# Substitutions in a minibinder against a PadR domain protein

Our target is the transcription regulator PadR N-terminal domain-containing protein from Actinomycetes.

The target sequence: MHGRELRGLLHPFLLLLILERPGHGYDLIDRLRAMGMPDVEPGHVYRVLRGLERDRSVISVWETTGAGPARRCYELTAKGRHDLRSWTVRLAQLDQVIGACLRRAAGAFEGTRAGHPERYAAARH

The starting minibinder, 90 residues long: MSNKEVLQKVKEEMEKYKKEIVSEVLEEGIEDEDEEFEKIDEKAKEYLEKVLKKHPELKKEVKKSRRLAEDILLNALDNLVEELEKELAQ

This is the structural model for those sequences.
Amino acid sequence: MHGRELRGLLHPFLLLLILERPGHGYDLIDRLRAMGMPDVEPGHVYRVLRGLERDRSVISVWETTGAGPARRCYELTAKGRHDLRSWTVRLAQLDQVIGACLRRAAGAFEGTRAGHPERYAAARH
Amino acid sequence: MSNKEVLQKVKEEMEKYKKEIVSEVLEEGIEDEDEEFEKIDEKAKEYLEKVLKKHPELKKEVKKSRRLAEDILLNALDNLVEELEKELAQ
Repeated sequence: MHGRELRGLLHPFLLLLILERPGHGYDLIDRLRAMGMPDVEPGHVYRVLRGLERDRSVISVWETTGAGPARRCYELTAKGRHDLRSWTVRLAQLDQVIGACLRRAAGAFEGTRAGHPERYAAARH
Repeated sequence: MSNKEVLQKVKEEMEKYKKEIVSEVLEEGIEDEDEEFEKIDEKAKEYLEKVLKKHPELKKEVKKSRRLAEDILLNALDNLVEELEKELAQ
């Protein structure tokens, strides 16, 4: 599965990760990959983070770490917490739709497999 | 060489191209913000490749760490976007 199917969910995923712990872009990218988005593009994550800041869902501050250049660290605003709560409702609804689709597909494949055993036997050769 | 030292040196090399990159993007006359950013991202990657090719010692260190490579790209994007915003505000 490519990460493209999950790109529409970067907003709530980033809001959640920032809620759990503020972080730099590179840290958030690593954490997105650990959630199941191994192919997420850094430039796309950066653009979404900048959009979230323009929308006032997050704020960023420049942090200096001694000898290295400054980096942006992202923190959630009160609006961002509200937006994430709204997203959880939408995600629960999406989860229900996906679950129904999977159950219906499983039922259809069970009927197909039970009615046509010869197709599977022919593939063995 | 430490990852912070590599990041700083790549930043210094990229600084030499910052105005050129932003000028190239502005000359394209892109009005859509998403397209404009996509061009900045594309140019950042292009010029980072050029910098690392000229500096094999830095390239070796960047290859060792995906996190370092991403930190370098994000730093370049921040600097280029900041410069672009300054030029548009004139």

All structures and binding changes here come from a model's prediction of each variant's interface, and none is measured.

## L77A

We begin with L77A, in helix 4 of the binder, and the predicted effect is strongly negative. In the starting design, Leu77 rests against the ring of target Tyr46. With alanine there, the model cannot place the binder reliably, so we have no new contacts to inspect. A methyl group is probably too small to cover the ring as leucine does. The starting sequence remains our working design.

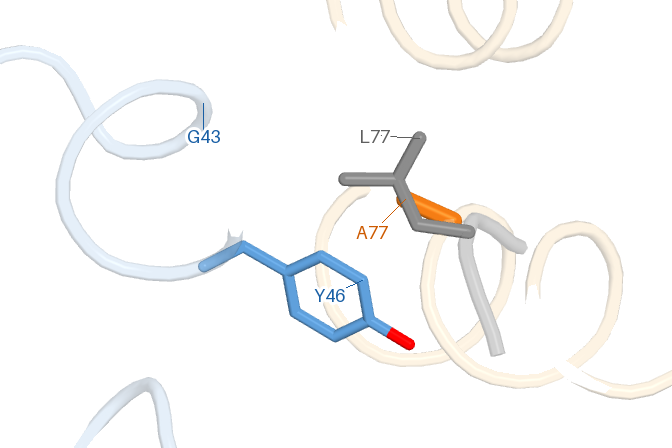
L77A, with the old side chain in gray, the new one in orange, and target Gly43 and Tyr46 in blue. Here and below, any dashes link polar atoms that lie close in one sampled model; some don't hold up in repeat predictions, and the text doesn't count them.

## D78N

Next door, D78N also has a strongly negative predicted effect. Binder Asp78 lies against target Tyr46, Trp62 and Arg72, hydrogen bonding to the tyrosine and forming a salt bridge with the arginine. The variant yields no dependable complex. Since asparagine is nearly the same size but neutral, we can infer that the carboxylate itself matters. We keep Asp78.

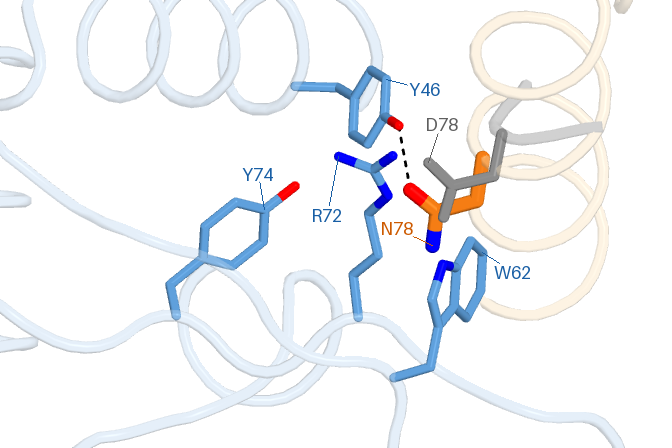
D78N beside target Tyr46, Trp62, Arg72 and Tyr74.

## F37S

Over on helix 2, F37S comes out negative in the prediction. The binder's Phe37 spreads across target Gly43, Tyr46 and Arg47, whereas serine reaches only Arg47. Binder Val81 gains a contact with target Tyr46, but that apparently does not make up for the lost nonpolar surface. The working design is unchanged.

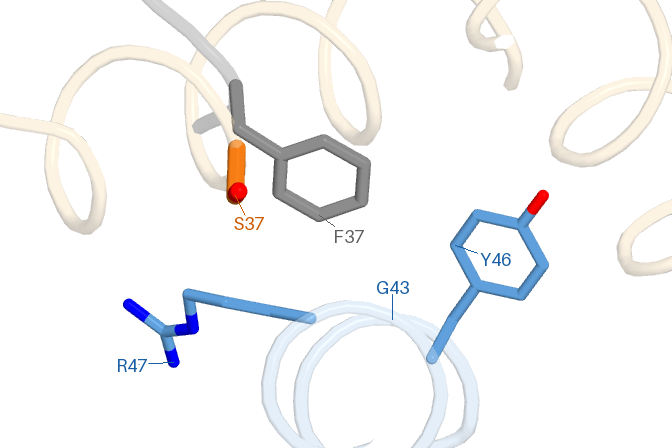
F37S with target Gly43, Tyr46 and Arg47.

## R66Y

For R66Y, in helix 4, the predicted effect is large and negative. Binder Arg66 lies against target Arg33, so you might expect that removing a positive charge would relieve repulsion. Yet with tyrosine the binder's placement becomes uncertain. The starting contacts do not explain this, and we stay with arginine.

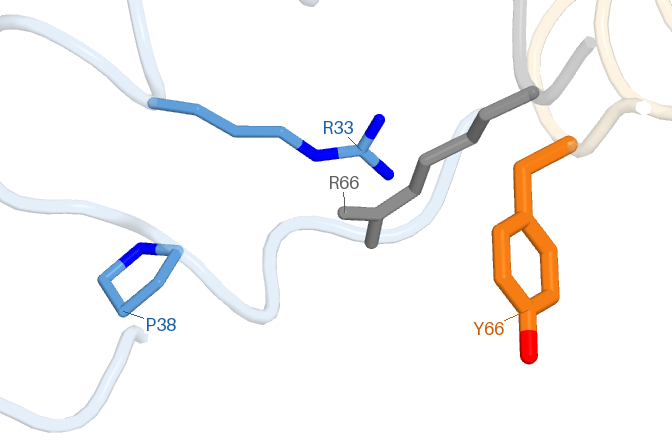
R66Y near target Arg33 and Pro38.

## L7F+F37Y

Now we change helices 1 and 2 together with L7F+F37Y, and the predicted effect is negative. Binder Phe7 touches target Pro69, as leucine did. Binder Tyr37 keeps target Arg47, leaves Gly43 and Tyr46, and hydrogen bonds to Arg50. Elsewhere, binder Glu38 and Val81 pick up target Arg47 and Tyr46 respectively, while binder Lys11 loses target Pro69. We cannot say which substitution is responsible, and neither is kept.

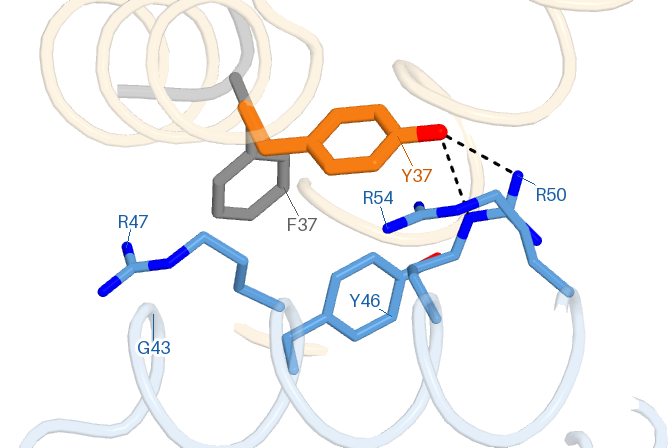
F37Y among target Gly43, Tyr46, Arg47, Arg50 and Arg54.

## R66D

Reversing a charge in helix 4 with R66D gives a negative predicted effect. On paper, aspartate complements target Arg33. In the model, however, it finds no stable partner, and the contact that binder Arg66 made with that residue disappears. Aspartate may simply fall short of it. Arg66 stays.

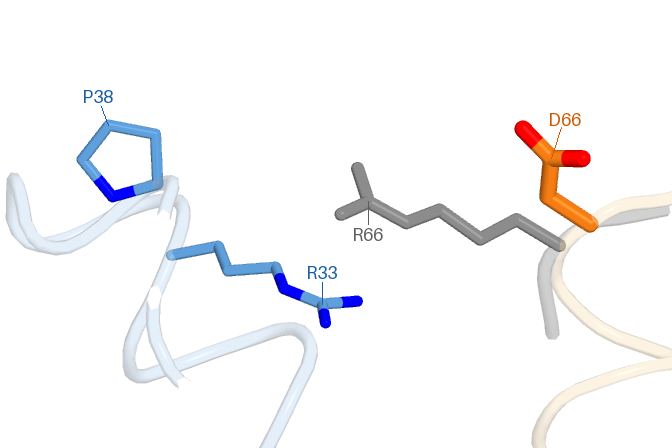
R66D near target Arg33 and Pro38.

## R66E+V81I

The variant R66E+V81I, both in helix 4, is strongly negative in its predicted effect. Binder Arg66 originally leans on target Arg33, and binder Val81 just grazes target Tyr46. The new complex is too uncertain to read, so we cannot divide the blame. Still, notice that neither acidic replacement at position 66 has produced a better design. We continue with the starting sequence.

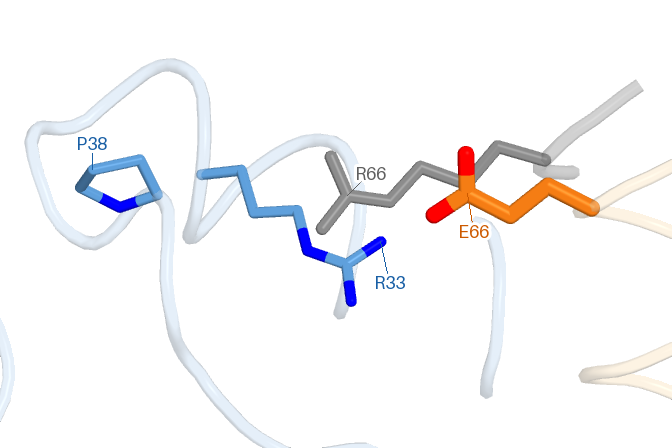
R66E with target Arg33 and Pro38.

## K4E

With K4E, a charge reversal in helix 1, the predicted effect is positive. Binder Lys4 hydrogen bonds to the backbone of target Thr65. Glutamate instead settles against target Ala67 and Gly68 and forms a salt bridge with Arg71. Giving that arginine an acidic partner is the likely benefit, and this variant becomes the working design.

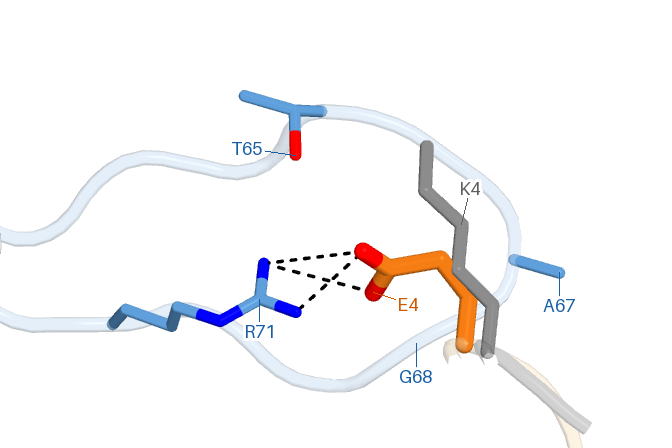
K4E alongside target Thr65, Ala67, Gly68 and Arg71.

## F37L+D71M

On that background we add F37L+D71M, in helices 2 and 4, and the predicted effect is positive. Where binder Phe37 covered target Gly43, Tyr46 and Arg47, leucine lies along Arg47 and Arg50. Binder Met71 keeps the aspartate's contact with target Tyr26 but gives up its contact and salt bridge with Arg71.

Around them, binder Glu33 gains a salt bridge to target Arg54, and binder Glu38 meets target Arg47. Binder Leu74 loses target Ile29 and Pro42, and binder Glu82 loses a salt bridge to target Arg72. Methionine may suit an aromatic neighbor, and leucine the hydrocarbon stems of the arginines, but neither is tested alone. We carry both forward.

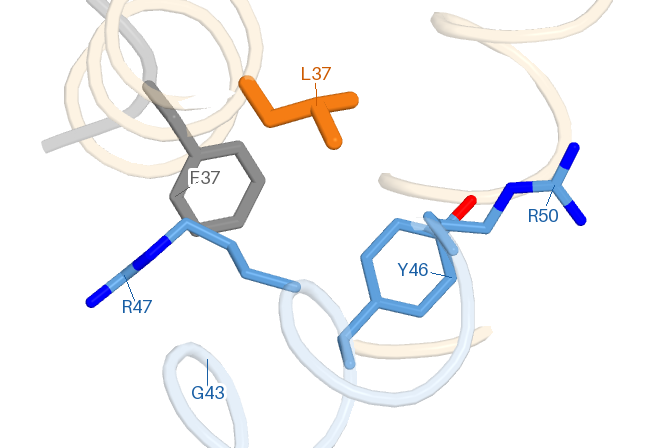
F37L among target Gly43, Tyr46, Arg47 and Arg50.

## E38D

Shortening an acid in helix 2 with E38D has an essentially neutral predicted effect. Binder Glu38 touches target Arg47, and aspartate preserves that contact while adding a salt bridge. Perhaps this adds little because binder Asp41 already pairs with the same arginine. The working design retains Glu38.

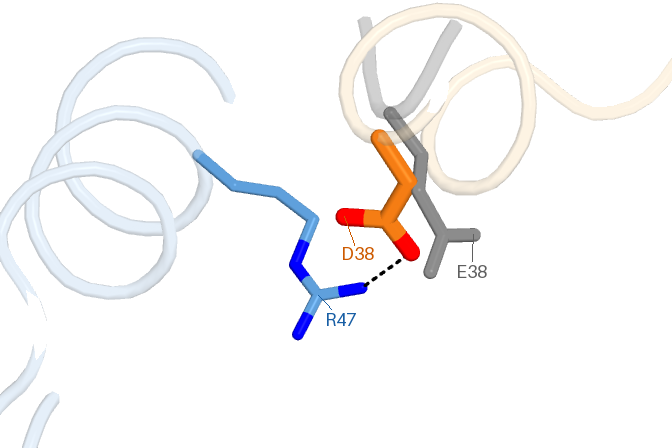
E38D next to target Arg47.

## L73E+L77V

Back in helix 4, the prediction for L73E+L77V is negative. Binder Leu73 only brushes target Pro42 and Gly43, and glutamate makes no lasting contact. Binder Val77 still touches target Tyr46, but the backbone hydrogen bond seen with leucine is gone.

Further off, binder Glu70 gains a hydrogen bond to target Tyr26, and binder Glu82 a salt bridge to target Arg72, while binder Asp41 and Lys45 lose their salt bridges. The result fits a need for leucine's reach at position 77, although L73E may contribute. We keep both leucines.

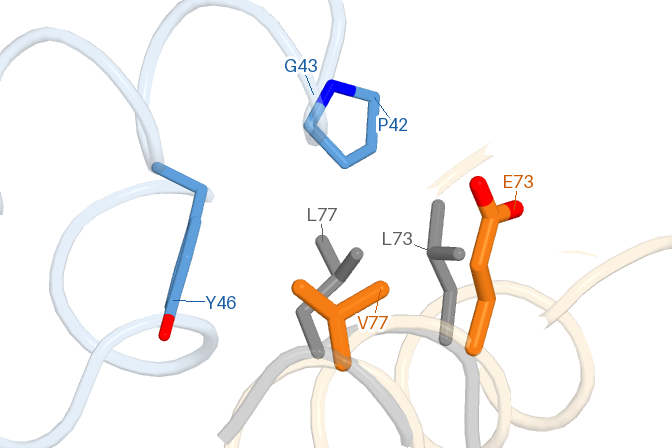
L73E+L77V with target Pro42, Gly43 and Tyr46.

## D41E

D41E, in helix 2, leaves predicted binding about where it was. Binder Asp41 pairs with target Arg47 but sits close to the like charge of the target's own Glu41. The longer side chain keeps the pairing and escapes that neighbor. Among other shifts, binder Leu74 regains target Ile29 and Pro42, while binder Lys45 loses its salt bridge to target Glu41. These changes may cancel, and Asp41 stays.

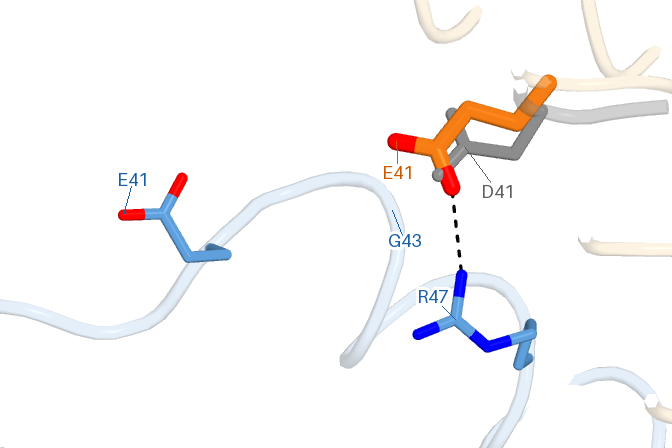
Binder substitution D41E beside target Glu41, Gly43 and Arg47.

## E33D

The predicted effect of E33D, also in helix 2, is neutral. Binder Glu33 lies against target Arg54 and forms a salt bridge with it, and aspartate does the same. This pairing seems to tolerate either length of acid, so the working design does not change.

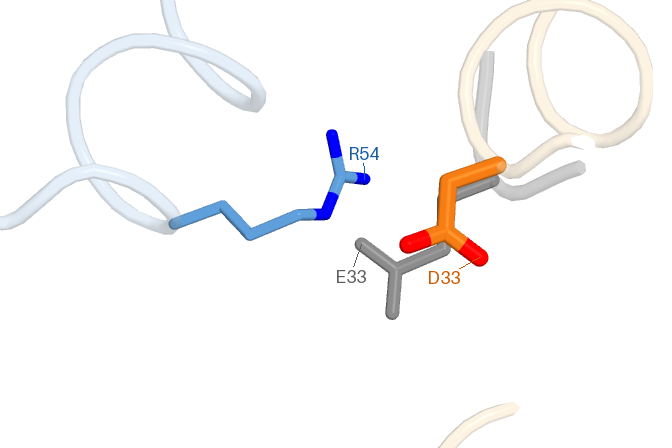
E33D facing target Arg54.

## Q8K+E33D

Combining substitutions in helices 1 and 2 as Q8K+E33D makes no appreciable predicted difference. Binder Asp33 again pairs with target Arg54. Binder Gln8 skims target Gly68 and Pro69, and lysine skims only Pro69, which suggests that this position is too peripheral for the added charge to matter. Neither substitution goes forward.

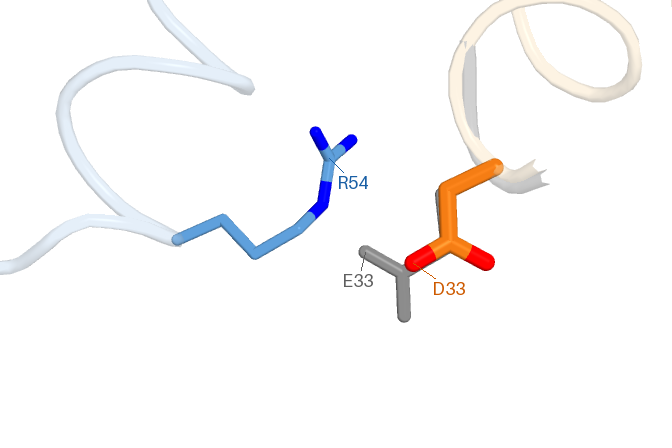
The E33D substitution with target Arg54.

## E70D

Trimming a methylene group in helix 4 with E70D has a positive predicted effect. Both acids form a salt bridge with target Arg33, touch Pro42 and sit near the like charge of Asp30, so the residue's own contacts do not explain the gain.

Look instead at its neighbors. Binder Arg66 gains a hydrogen bond to the backbone of target Pro38, and binder Leu74 recovers target Ile29, though binder Glu4 loses target Ala67. The shorter acid may let helix 4 seat more snugly. Asp70 joins the working design.

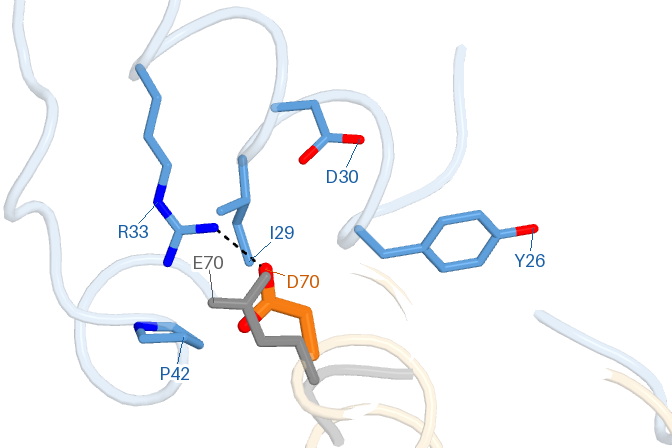
E70D surrounded by target Tyr26, Ile29, Asp30, Arg33 and Pro42.

## Q8S

Returning to helix 1, we find a neutral predicted effect for Q8S. Binder Gln8 makes only glancing contact with target Gly68 and Pro69, and serine is similarly loose against these residues and Ala67. There seems little to lose by shrinking this side chain, and little to gain. We keep glutamine.

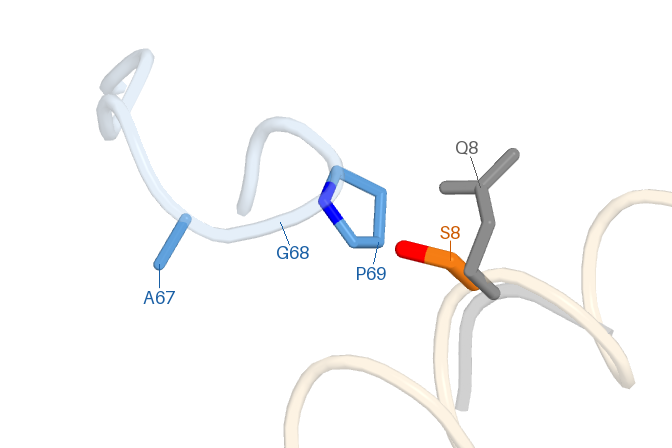
Q8S near target Ala67, Gly68 and Pro69.

## Q8Y

Going larger with Q8Y is likewise neutral in the prediction. The binder's tyrosine rests properly against target Pro69, which glutamine hardly reaches. Aromatic rings often sit well on proline, but firmer contact at this edge of the interface apparently adds little. Gln8 remains.

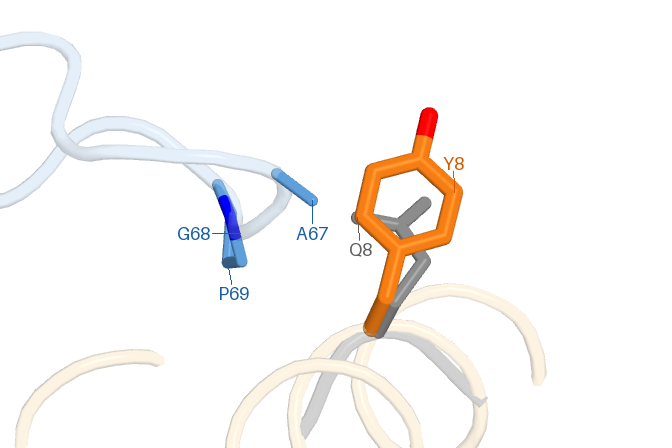
Q8Y beside target Ala67, Gly68 and Pro69.

## R67Y

For R67Y, in helix 4, the model predicts essentially no change. Binder Arg67 lies against target Tyr26 and forms salt bridges with Asp27 and Asp30. Tyrosine touches the same residues and hydrogen bonds to Asp27. Meanwhile, binder Asp70 no longer crowds target Asp30, and binder Leu74 trades target Tyr46 for Pro42. The new interactions may offset the lost charge pairs. The working design keeps Arg67.

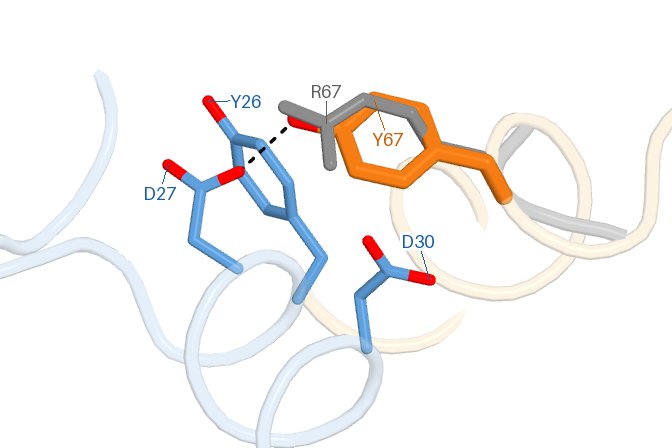
R67Y with target Tyr26, Asp27 and Asp30.

## K45H+D70Y

With K45H+D70Y, in helices 2 and 4, the predicted effect is strongly negative. Binder Lys45 forms a salt bridge with target Glu41, whereas histidine has no consistent partner. Binder Tyr70 contacts target Tyr26, Arg33 and Pro42, but offers Arg33 a hydrogen bond in place of aspartate's salt bridge.

Binder Met71 and Leu73 gain contacts with target Arg71 and Pro42 respectively, while binder Arg66 loses its hydrogen bond to target Pro38. Lost charge pairing and added bulk are both plausible causes, and we cannot separate the two substitutions. Neither is adopted.

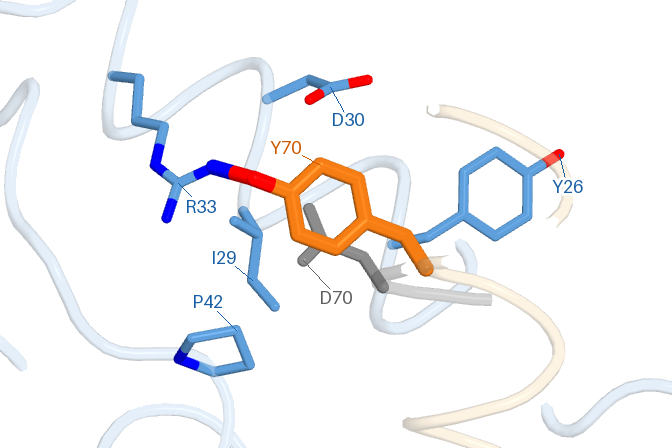
D70Y among target Tyr26, Ile29, Asp30, Arg33 and Pro42.

## K4E+F37L+E70D+D71M

The best design overall carries K4E+F37L+E70D+D71M. Relative to the start, the predicted effect is strongly positive, and the interface is modelled with confidence.

Its sequence: MSNEEVLQKVKEEMEKYKKEIVSEVLEEGIEDEDEELEKIDEKAKEYLEKVLKKHPELKKEVKKSRRLADMILLNALDNLVEELEKELAQ

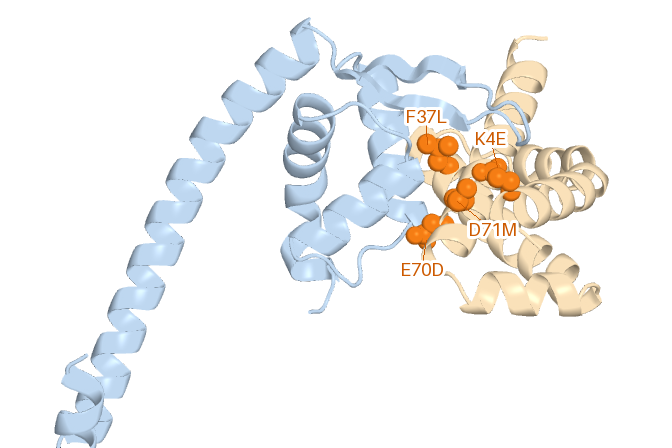
The whole complex, with the target in pale blue, the binder in pale orange, and the side chains of K4E+F37L+E70D+D71M as orange spheres.

So what does this target want from a binder? The predictions favor a helix 4 that covers target Tyr26 and Tyr46 with nonpolar side chains, here Met71, Leu74, Leu77 and Val81. They also favor aspartate at binder position 78, facing target Tyr46 and Arg72, and at binder position 70, where the shorter acid is the preferred partner for target Arg33. Arginine fares best at binder position 66, despite the positive charge beside it.

Around that core, the favored design meets the target's arginines with acids: binder Glu4 with Arg71, Glu33 and Asp34 with Arg54, Asp41 with Arg47, and Glu85 with Arg50. Binder Lys45 and Arg67 answer the target's acidic residues, although tyrosine does about as well at 67. Binder position 37 appears to prefer a sizable nonpolar side chain, with leucine supported only in combination with Met71. There is room for variation at binder position 8, and either acid serves at 33, 38 and 41.

The predictions argue against shrinking binder Leu77, neutralizing Asp78, placing serine at 37, exchanging Arg66 for tyrosine or an acid, and giving up the charges at 45 and 70 together.